The target is a protein containing a nuclease-associated modular DNA-binding 1 domain, and the sequence shown may be only part of it.

Target sequence: MVDMQEFCYLENWYRTTYPDLYSAYDFLNDDGCPDGETATAKYKKLQAMIKEMRASYHKPGQSVDNFAIEADIYKKQKEALEQGKSWHWVIENVPISRSSYLYHVRKNGALKVMHKKIPSIVEKPGIKITVKDLKLGKVMHYNSIQAAERALGFTHRTLHNYLKRRSKKPYLGRYEVERG

Starting design, a 94-residue minibinder: MEEVSKDGGAEAELDLDKGELKSTFKDAEDGEVYEIEFDIPLTKNTEKNIEKISFAYEIIRDVAKIAGVPEEKQEALKKTYLKLLKRVKERAKQ

Structure prediction before any mutation:
């Protein structure tokens, strides 16, 4: 059984670190690896976890099992509603893309009702930050420090504490972070 | 081939040949009509078919409660789904 906590961490790490490379279809068929031994290991583990989870939706010689996908979405929507989580949490806990989630919500009125009743992430207006990934040469924008921490897979408050120190060195040796 | 509830419940029908389960109801808070469609490909495994249809009903039941559908319509919907499950079992005996 796939460790859902580790899956959510790895999925967020990949999506935020390599946004131009992220694709459910390209990701599953891509034998290439990102640079570095740690990134390569995380990438391959994420691929294996997604392939294992997606195998339950699509058996050889059969079409994609949309019912199984929508049932898994509903289960996480119900957990989110009962636990006071956001629909962003739902997306992080089902092995599909954000666009696939929104497609199913649009298509199936039951999922649409649930989606409308589940709060969005209610984040206080925070200090907007810009993160440049020096390894990928990509610039990312977040509406708050906490949003960046969740998206990049950092431990809670570590980016916050980094910014409070006003360090001139890139965060983790990789990320240039600026307020704005 | 189809089972449609017209008596006070959310509409529900199941096309056993296409494996399509459709239902509609109106959300009490925003007044929006929601069309629910599950593509449930029925197989030779009758027990699995029953599990899928039962779970689809659980989803629709829970959503109807959340949407504020009147309880008499919820009960009519339940009766429709019990008939659908009975038909799935009967078809498996052919």
């Amino acid at each position: 059984m796939v460790d859902m906590q580790e899956f959510c961490y790895l999925e967020n790490w990949y999506r935020t670190t390599y946004p131009d490379l992220y694709s459910a279809y390209d990701f599953l068929n891509d034998d290439g690896c990102p640079d570095g031994e740690t990134a390569t290991a995380k990438y391959k583990k994420l691929q294996a976890m997604i392939k294992e989870m997606r195998a339950s939706y699509h058996k050889p010689g059969q079409s994609v099992d949309n019912f199984a996908i929508e049932a898994d979405i509903y289960k996480k929507q119900k957990e989110a509603l009962e636990q006071g989580k956001s629909w962003h949490w739902v997306i992080e806990n089902v092995p599909i893309s954000r666009s696939s989630y929104l497609y199913h919500v649009r298509k199936n009125g039951a999922l649409k009702v649930m989606h409308k009743k589940i709060p969005s992430i209610v984040e206080k207006p925070g200090i907007k930050i810009t993160v440049k990934d020096l390894k990928l040469g990509k610039v990312m924008h977040y509406n708050s420090i906490q949003a960046a921490e969740r998206a990049l897979g950092f431990t809670h408050r570590t980016l916050h504490n980094y910014l409070k120190r006003r360090s001139k060195k890139p965060y983790l040796g990789r990320y240039e972070v600026e307020r704005g | 081939m189809e089972e449609v509830s017209k008596d006070g419940g959310a509409e529900a029908e199941l096309d056993l040949d296409k494996g399509e389960l459709k239902s509609t109801f109106k959300d009490a808070e925003d007044g929006e009509v929601y069309e629910i469609e599950f593509d449930i490909p029925l197989t030779k495994n009758t027990e699995k078919n029953i599990e899928k249809i039962s779970f689809a009903y659980e989803i629709i039941r829970d959503v109807a409660k959340i949407a504020g559908v009147p309880e008499e319509k919820q009960e009519a919907l339940k009766k429709t789904y019990l008939k659908l499950l009975k038909r799935v079992k009967e078809r498996a005996k052919q």

The site is mostly helical. One stretch of the target presents the aromatic rings of F67 and Y74, while another offers small G109 and A110, nonpolar V113 and M114, and positively charged K112, K116 and K117. The binder meets them with its second and third strands, first helix and nearby loops.

All structures and outcomes here are computed, with designs judged by their modelled interfaces and never by experiment. Each mutant is made from the running best, initially the starting design, and all changes are in the binder.

## Mutant 1: E3M and K73S

Q: Neither E3, in a loop, nor K73, in the second helix, holds a steady target contact. What do E3M and K73S do?

A: The mutant ranks lower. Both positions remain off the interface, yet binder E32 loses its salt bridge to target K116, and binder A56 loses contact with target F67. The contacts do not reveal how these distant effects arise.

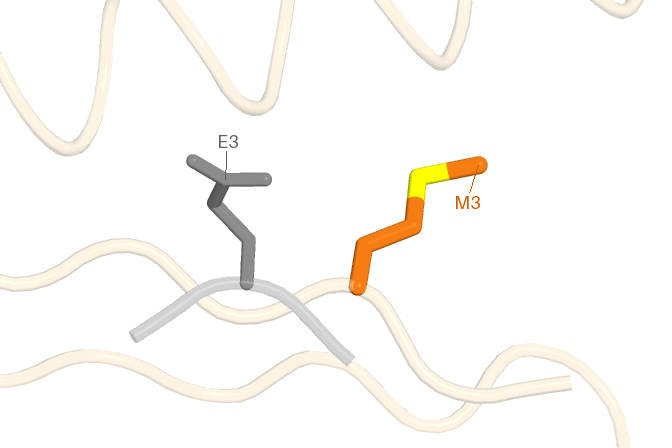
E3M, with the old side chain gray and the new one orange; target residues, blue in other close-ups, are too distant to draw. Throughout, dashed lines are the polar contacts of just the one model drawn; the text follows the consensus of the predictions, so the two can differ.

## Mutant 2: I36L and V63D

Q: Third-strand I36 lies against target G109 and A110, and first-helix V63 against target A110, V113 and M114. What follows from I36L with V63D?

A: Predicted binding is far weaker, and the binder cannot be placed reliably. Burying aspartate's charge in a nonpolar patch is the likely problem, though leucine's different shape may contribute.

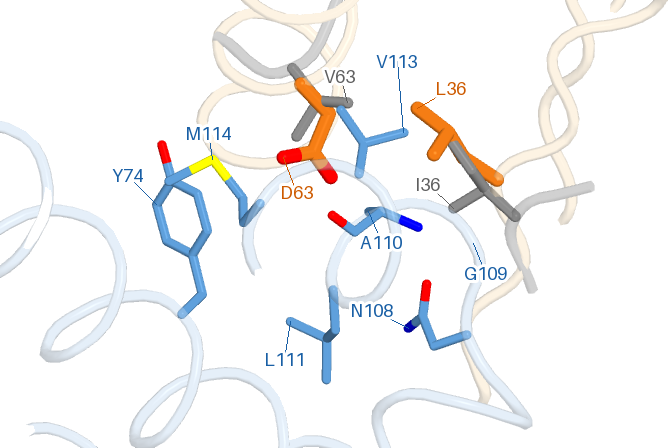
V63D and I36L overlaid on the earlier pose, near target Y74, G109, A110, V113 and M114.

## Mutant 3: F55I

Q: F55, in the first helix, rests on target A71. How does the smaller, branched side chain of F55I fare?

A: It brings a predicted gain and becomes the running best. I55 meets target F67 instead, and binder V63 now reaches target Y74. Removing the bulky ring may let the helix settle more snugly.

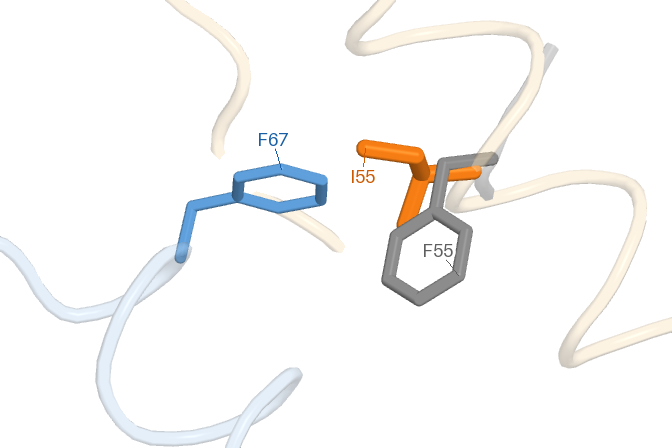
F55I beside target F67, with the old binder overlaid on the new pose.

## Mutant 4: K52R and Y81K

Q: First-helix K52 leans on target F67, while second-helix Y81 has no steady partner on the target. What happens with K52R and Y81K?

A: Predicted binding is stronger, and both changes are carried forward. R52 keeps the F67 contact and adds a salt bridge to target D65, while binder I66 gains target L81. Arginine's broad charged tip may help it reach D65, but neither change can be credited alone.

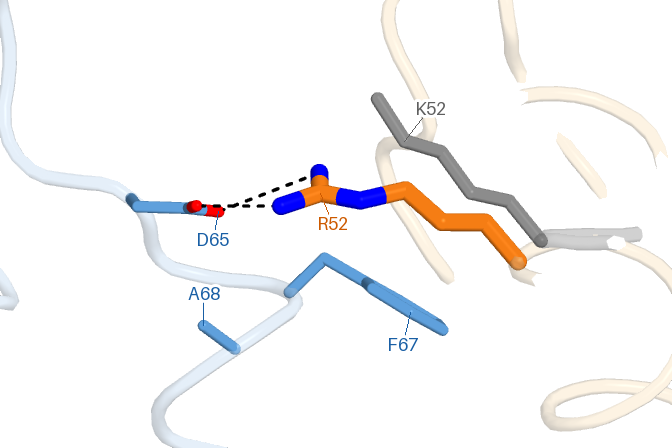
K52R with target D65, F67 and A68.

## Mutant 5: E29M

Q: Loop residue E29 forms a salt bridge with target K117. What does removing its charge through E29M do?

A: The ranking hardly moves, so the running best stays. M29 only grazes K117. The bridge may be dispensable because binder D27 pairs with the same lysine.

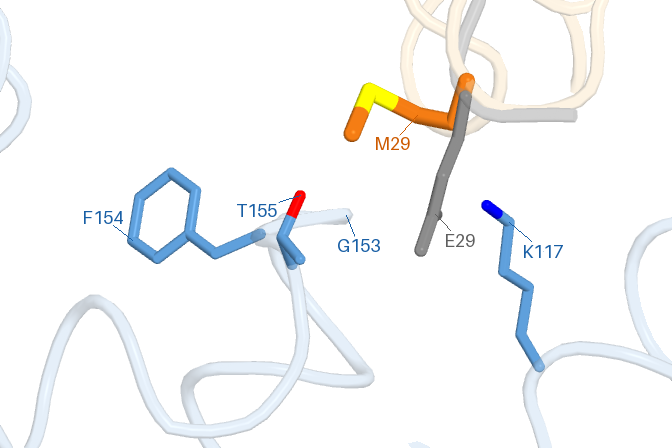
E29M near target K117, G153, F154 and T155, with the old binder overlaid on the new pose.

## Mutant 6: D27N and I59F

Q: Second-strand D27 pairs with target K117, and first-helix I59 presses against target Y74. How do D27N and I59F fare together?

A: The predicted loss is large, with no dependable binding arrangement. Phenylalanine may crowd the space beside Y74, and asparagine cannot form a salt bridge. Either could matter.

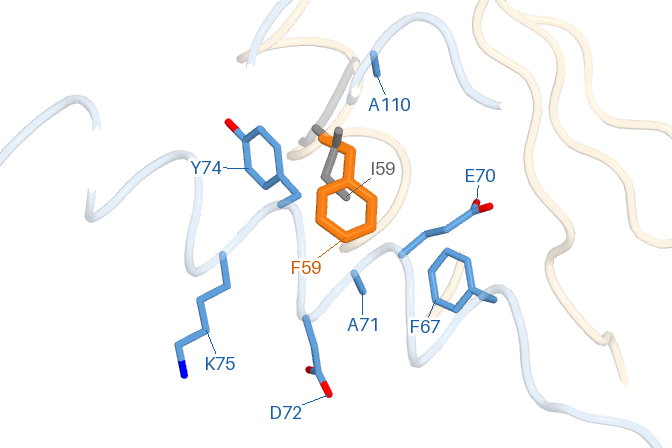
I59F overlaid on the earlier pose, near target F67, A71, Y74 and A110.

## Mutant 7: F38L and I40L

Q: Third-strand F38 and loop residue I40 both touch target F67. What comes of F38L with I40L?

A: This mutant ranks far lower, and its placement is uncertain. Both positions stay hydrophobic, which suggests that the fit around F67 depends on shape as well as greasiness.

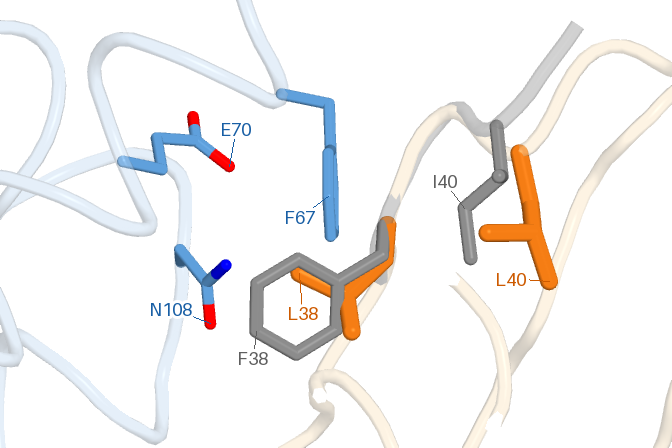
F38L and I40L overlaid on the earlier pose, with target F67, E70 and N108.

## Mutant 8: E32S and R52Q

Q: Third-strand E32 bridges to target K116, while R52 bridges to target D65 and touches F67. What is the effect of E32S with R52Q?

A: The mutant is inferior by the score. S32 has no lasting contact, and Q52 keeps only F67. Binder P41 gains target F67, but binder I66 loses target L81. Giving up both charge pairs plausibly costs something, though their shares are unresolved.

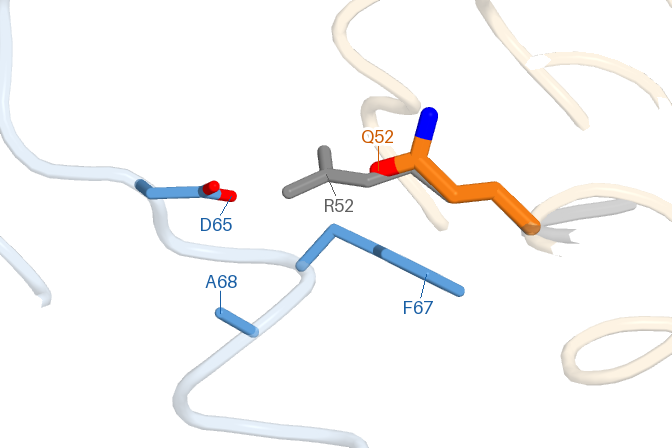
R52Q with target D65, F67 and A68.

## Mutant 9: D39N

Q: D39, on the third strand, just brushes target F67. Does D39N alter the prediction?

A: It comes out about level and is not kept. N39 brushes F67 just as lightly, so the charge here seems unimportant.

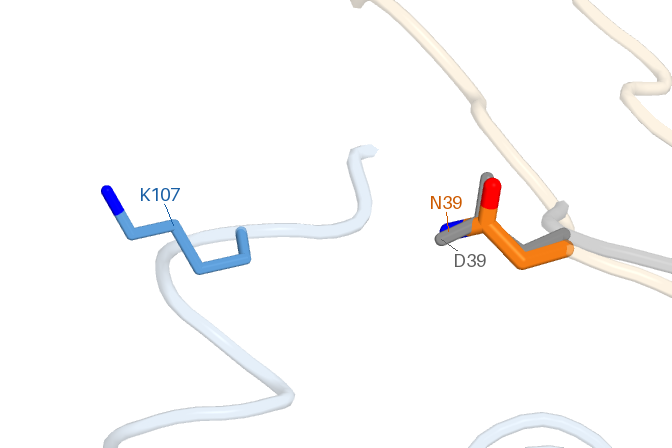
D39N with target K107.

## Mutant 10: E37D and V63M

Q: Third-strand E37 makes a backbone hydrogen bond to target N108, and V63 sits among target Y74, A110, V113 and M114. Where do E37D and V63M leave the design?

A: Predicted binding is weaker. D37 scarcely reaches N108, M63 retains valine's partners, and binder I66 slips off target L81. The lost hydrogen bond, or a longer side chain nudging the helix, could be responsible.

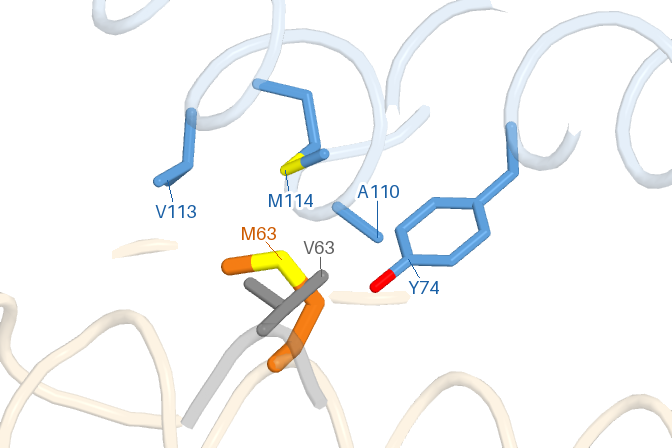
V63M among target Y74, A110, V113 and M114.

## Mutant 11: F25L and I59H

Q: Second-strand F25 contacts target V113, and I59 contacts target Y74. What about F25L with I59H?

A: The pair ranks far lower and yields no trustworthy model of the complex. A polar ring probably suits the nonpolar space at 59 poorly, although F25L may share the blame.

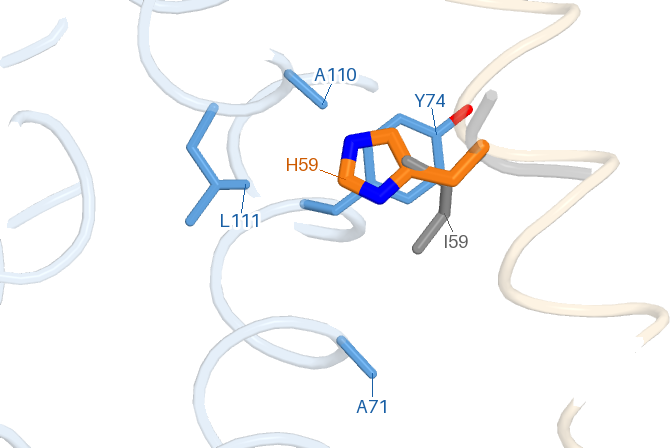
I59H with target A71, Y74, A110 and L111.

## Mutant 12: L82E

Q: Second-helix L82 makes no steady target contact. What does adding a charge with L82E do?

A: Predicted binding is essentially unchanged, and the running best stands. E82 also stays clear of the target, which probably explains why.

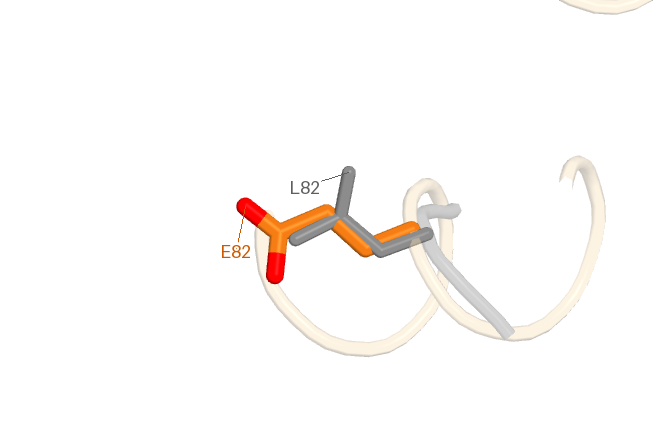
L82E, with no target residue near enough to draw.

## Mutant 13: V63I

Q: V63 nestles against target Y74, A110, V113 and M114. How does V63I, which adds one carbon, compare?

A: It causes a large predicted loss. I63 touches the same residues, so the contacts alone do not explain it. One inference is that this spot has little room for anything larger than valine.

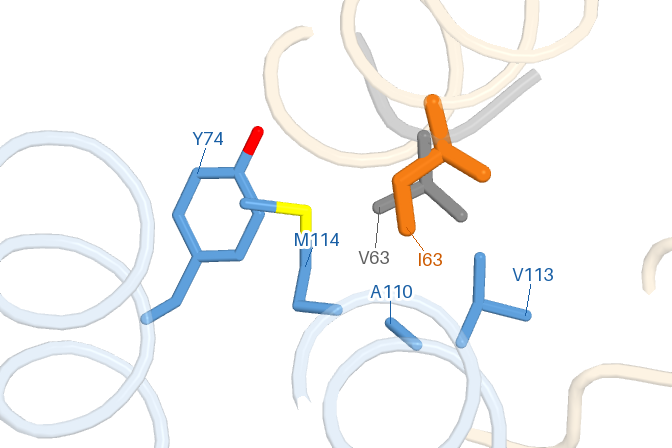
V63I among target Y74, A110, V113 and M114.

## Mutant 14: E35D and R52Q

Q: Third-strand E35 hydrogen-bonds to target G109, backbone to backbone, and R52 engages target D65 and F67. What results from E35D with R52Q?

A: The mutant roughly ties and is not adopted. D35 preserves the backbone bond, Q52 keeps F67 but loses D65, and binder P41 picks up F67. The D65 bridge thus looks nonessential, which casts suspicion on E32S in mutant 8 without isolating it.

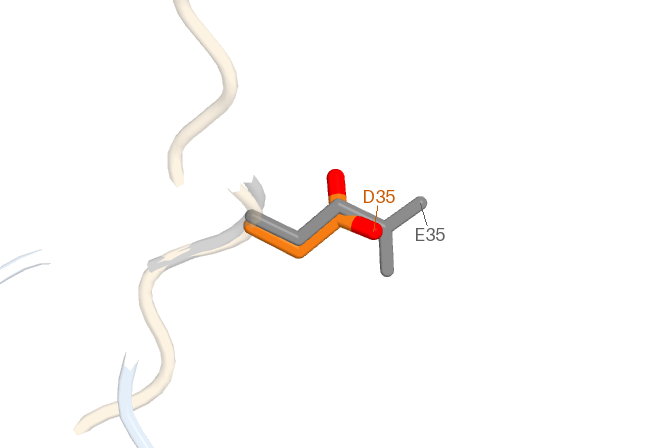
E35D, with no target residue near enough to draw.

## Mutant 15: F25M

Q: F25 lies against target V113. What happens when F25M swaps its ring for a flexible chain?

A: The mutant is superior by the score and becomes the running best. M25 has no steady target contact, so the contacts offer no explanation. Methionine may ease packing within the binder.

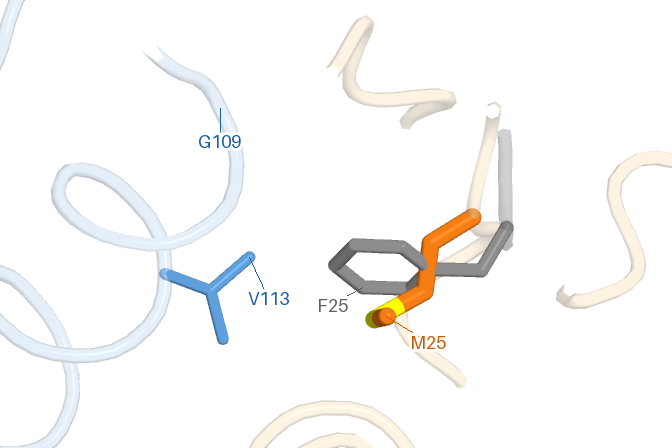
F25M with target G109 and V113.

## Mutant 16: E35P

Q: E35 holds target G109 through its backbone. What does E35P, which constrains that backbone, do?

A: It ranks about the same and is left behind. The hydrogen bond survives, presumably through the carbonyl of P35, since proline has no amide hydrogen to donate. Binder D62 loses its packing against target Y74 at little apparent cost.

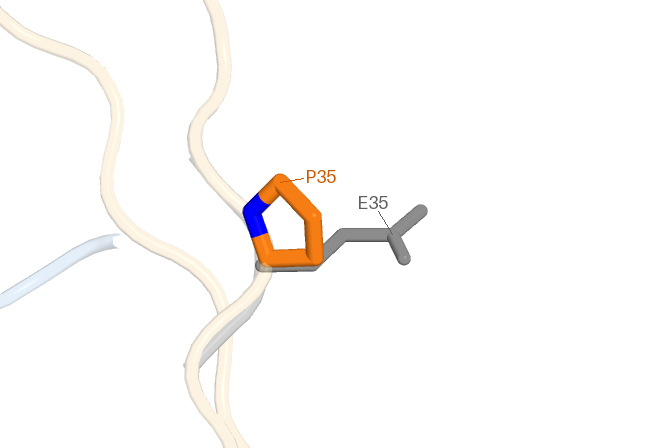
E35P, with the old binder overlaid on the new pose and no target residue close enough to show.

## Mutant 17: K78E

Q: The binder's K78, in the second helix, has no stable target contact. How does the charge reversal K78E fare?

A: There is no clear predicted gain or loss, so the running best remains. E78 is also off the interface, where its charge probably matters little.

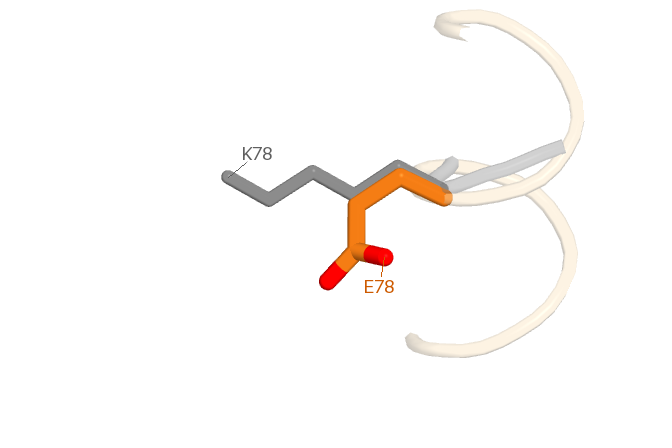
Binder K78E, with the old binder overlaid on the new pose and no target residue close enough to show.

## What the target favors

The overall best is mutant 15, which carries F25M, K52R, F55I and Y81K. It ranks far higher than the start, and its interface is predicted with confidence.

Final sequence: MEEVSKDGGAEAELDLDKGELKSTMKDAEDGEVYEIEFDIPLTKNTEKNIERISIAYEIIRDVAKIAGVPEEKQEALKKTKLKLLKRVKERAKQ

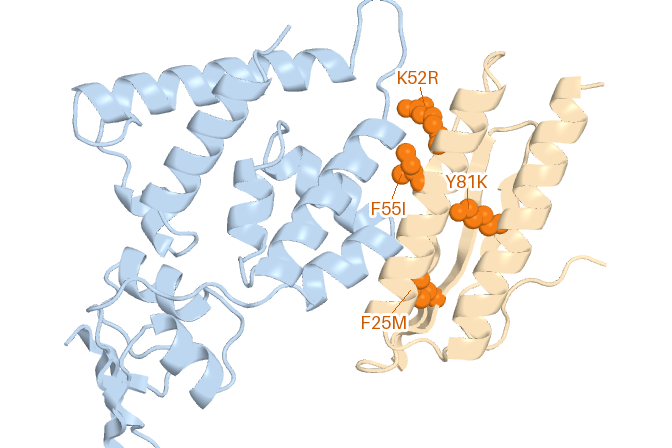
The final complex, with the target pale blue, the binder pale orange and side chains that differ from the start as orange spheres.

The predictions favor a closely fitted nonpolar center. Binder F38, I40, I55 and A56 gather around target F67, with isoleucine preferred over phenylalanine at 55. Binder I59, V63 and I66 cover the patch formed by target Y74, L81, A110, V113 and M114, while binder Y34 and I36 lie over target G109. Nearby, at binder position 25, methionine outranks phenylalanine.

Around this center, backbone hydrogen bonds link binder 35 and 37 to target G109 and N108, and position 35 accepts varied side chains. Acidic binder residues D27, E29, D30 and D62 face target lysines, and binder R52 pairs with target D65, though the bridges from 29 and 52 appear expendable.

The predictions argue most directly against enlarging V63. On the evidence of paired changes, they also disfavor a charge at 63, rings at 59, and replacing both F38 and I40 with leucine.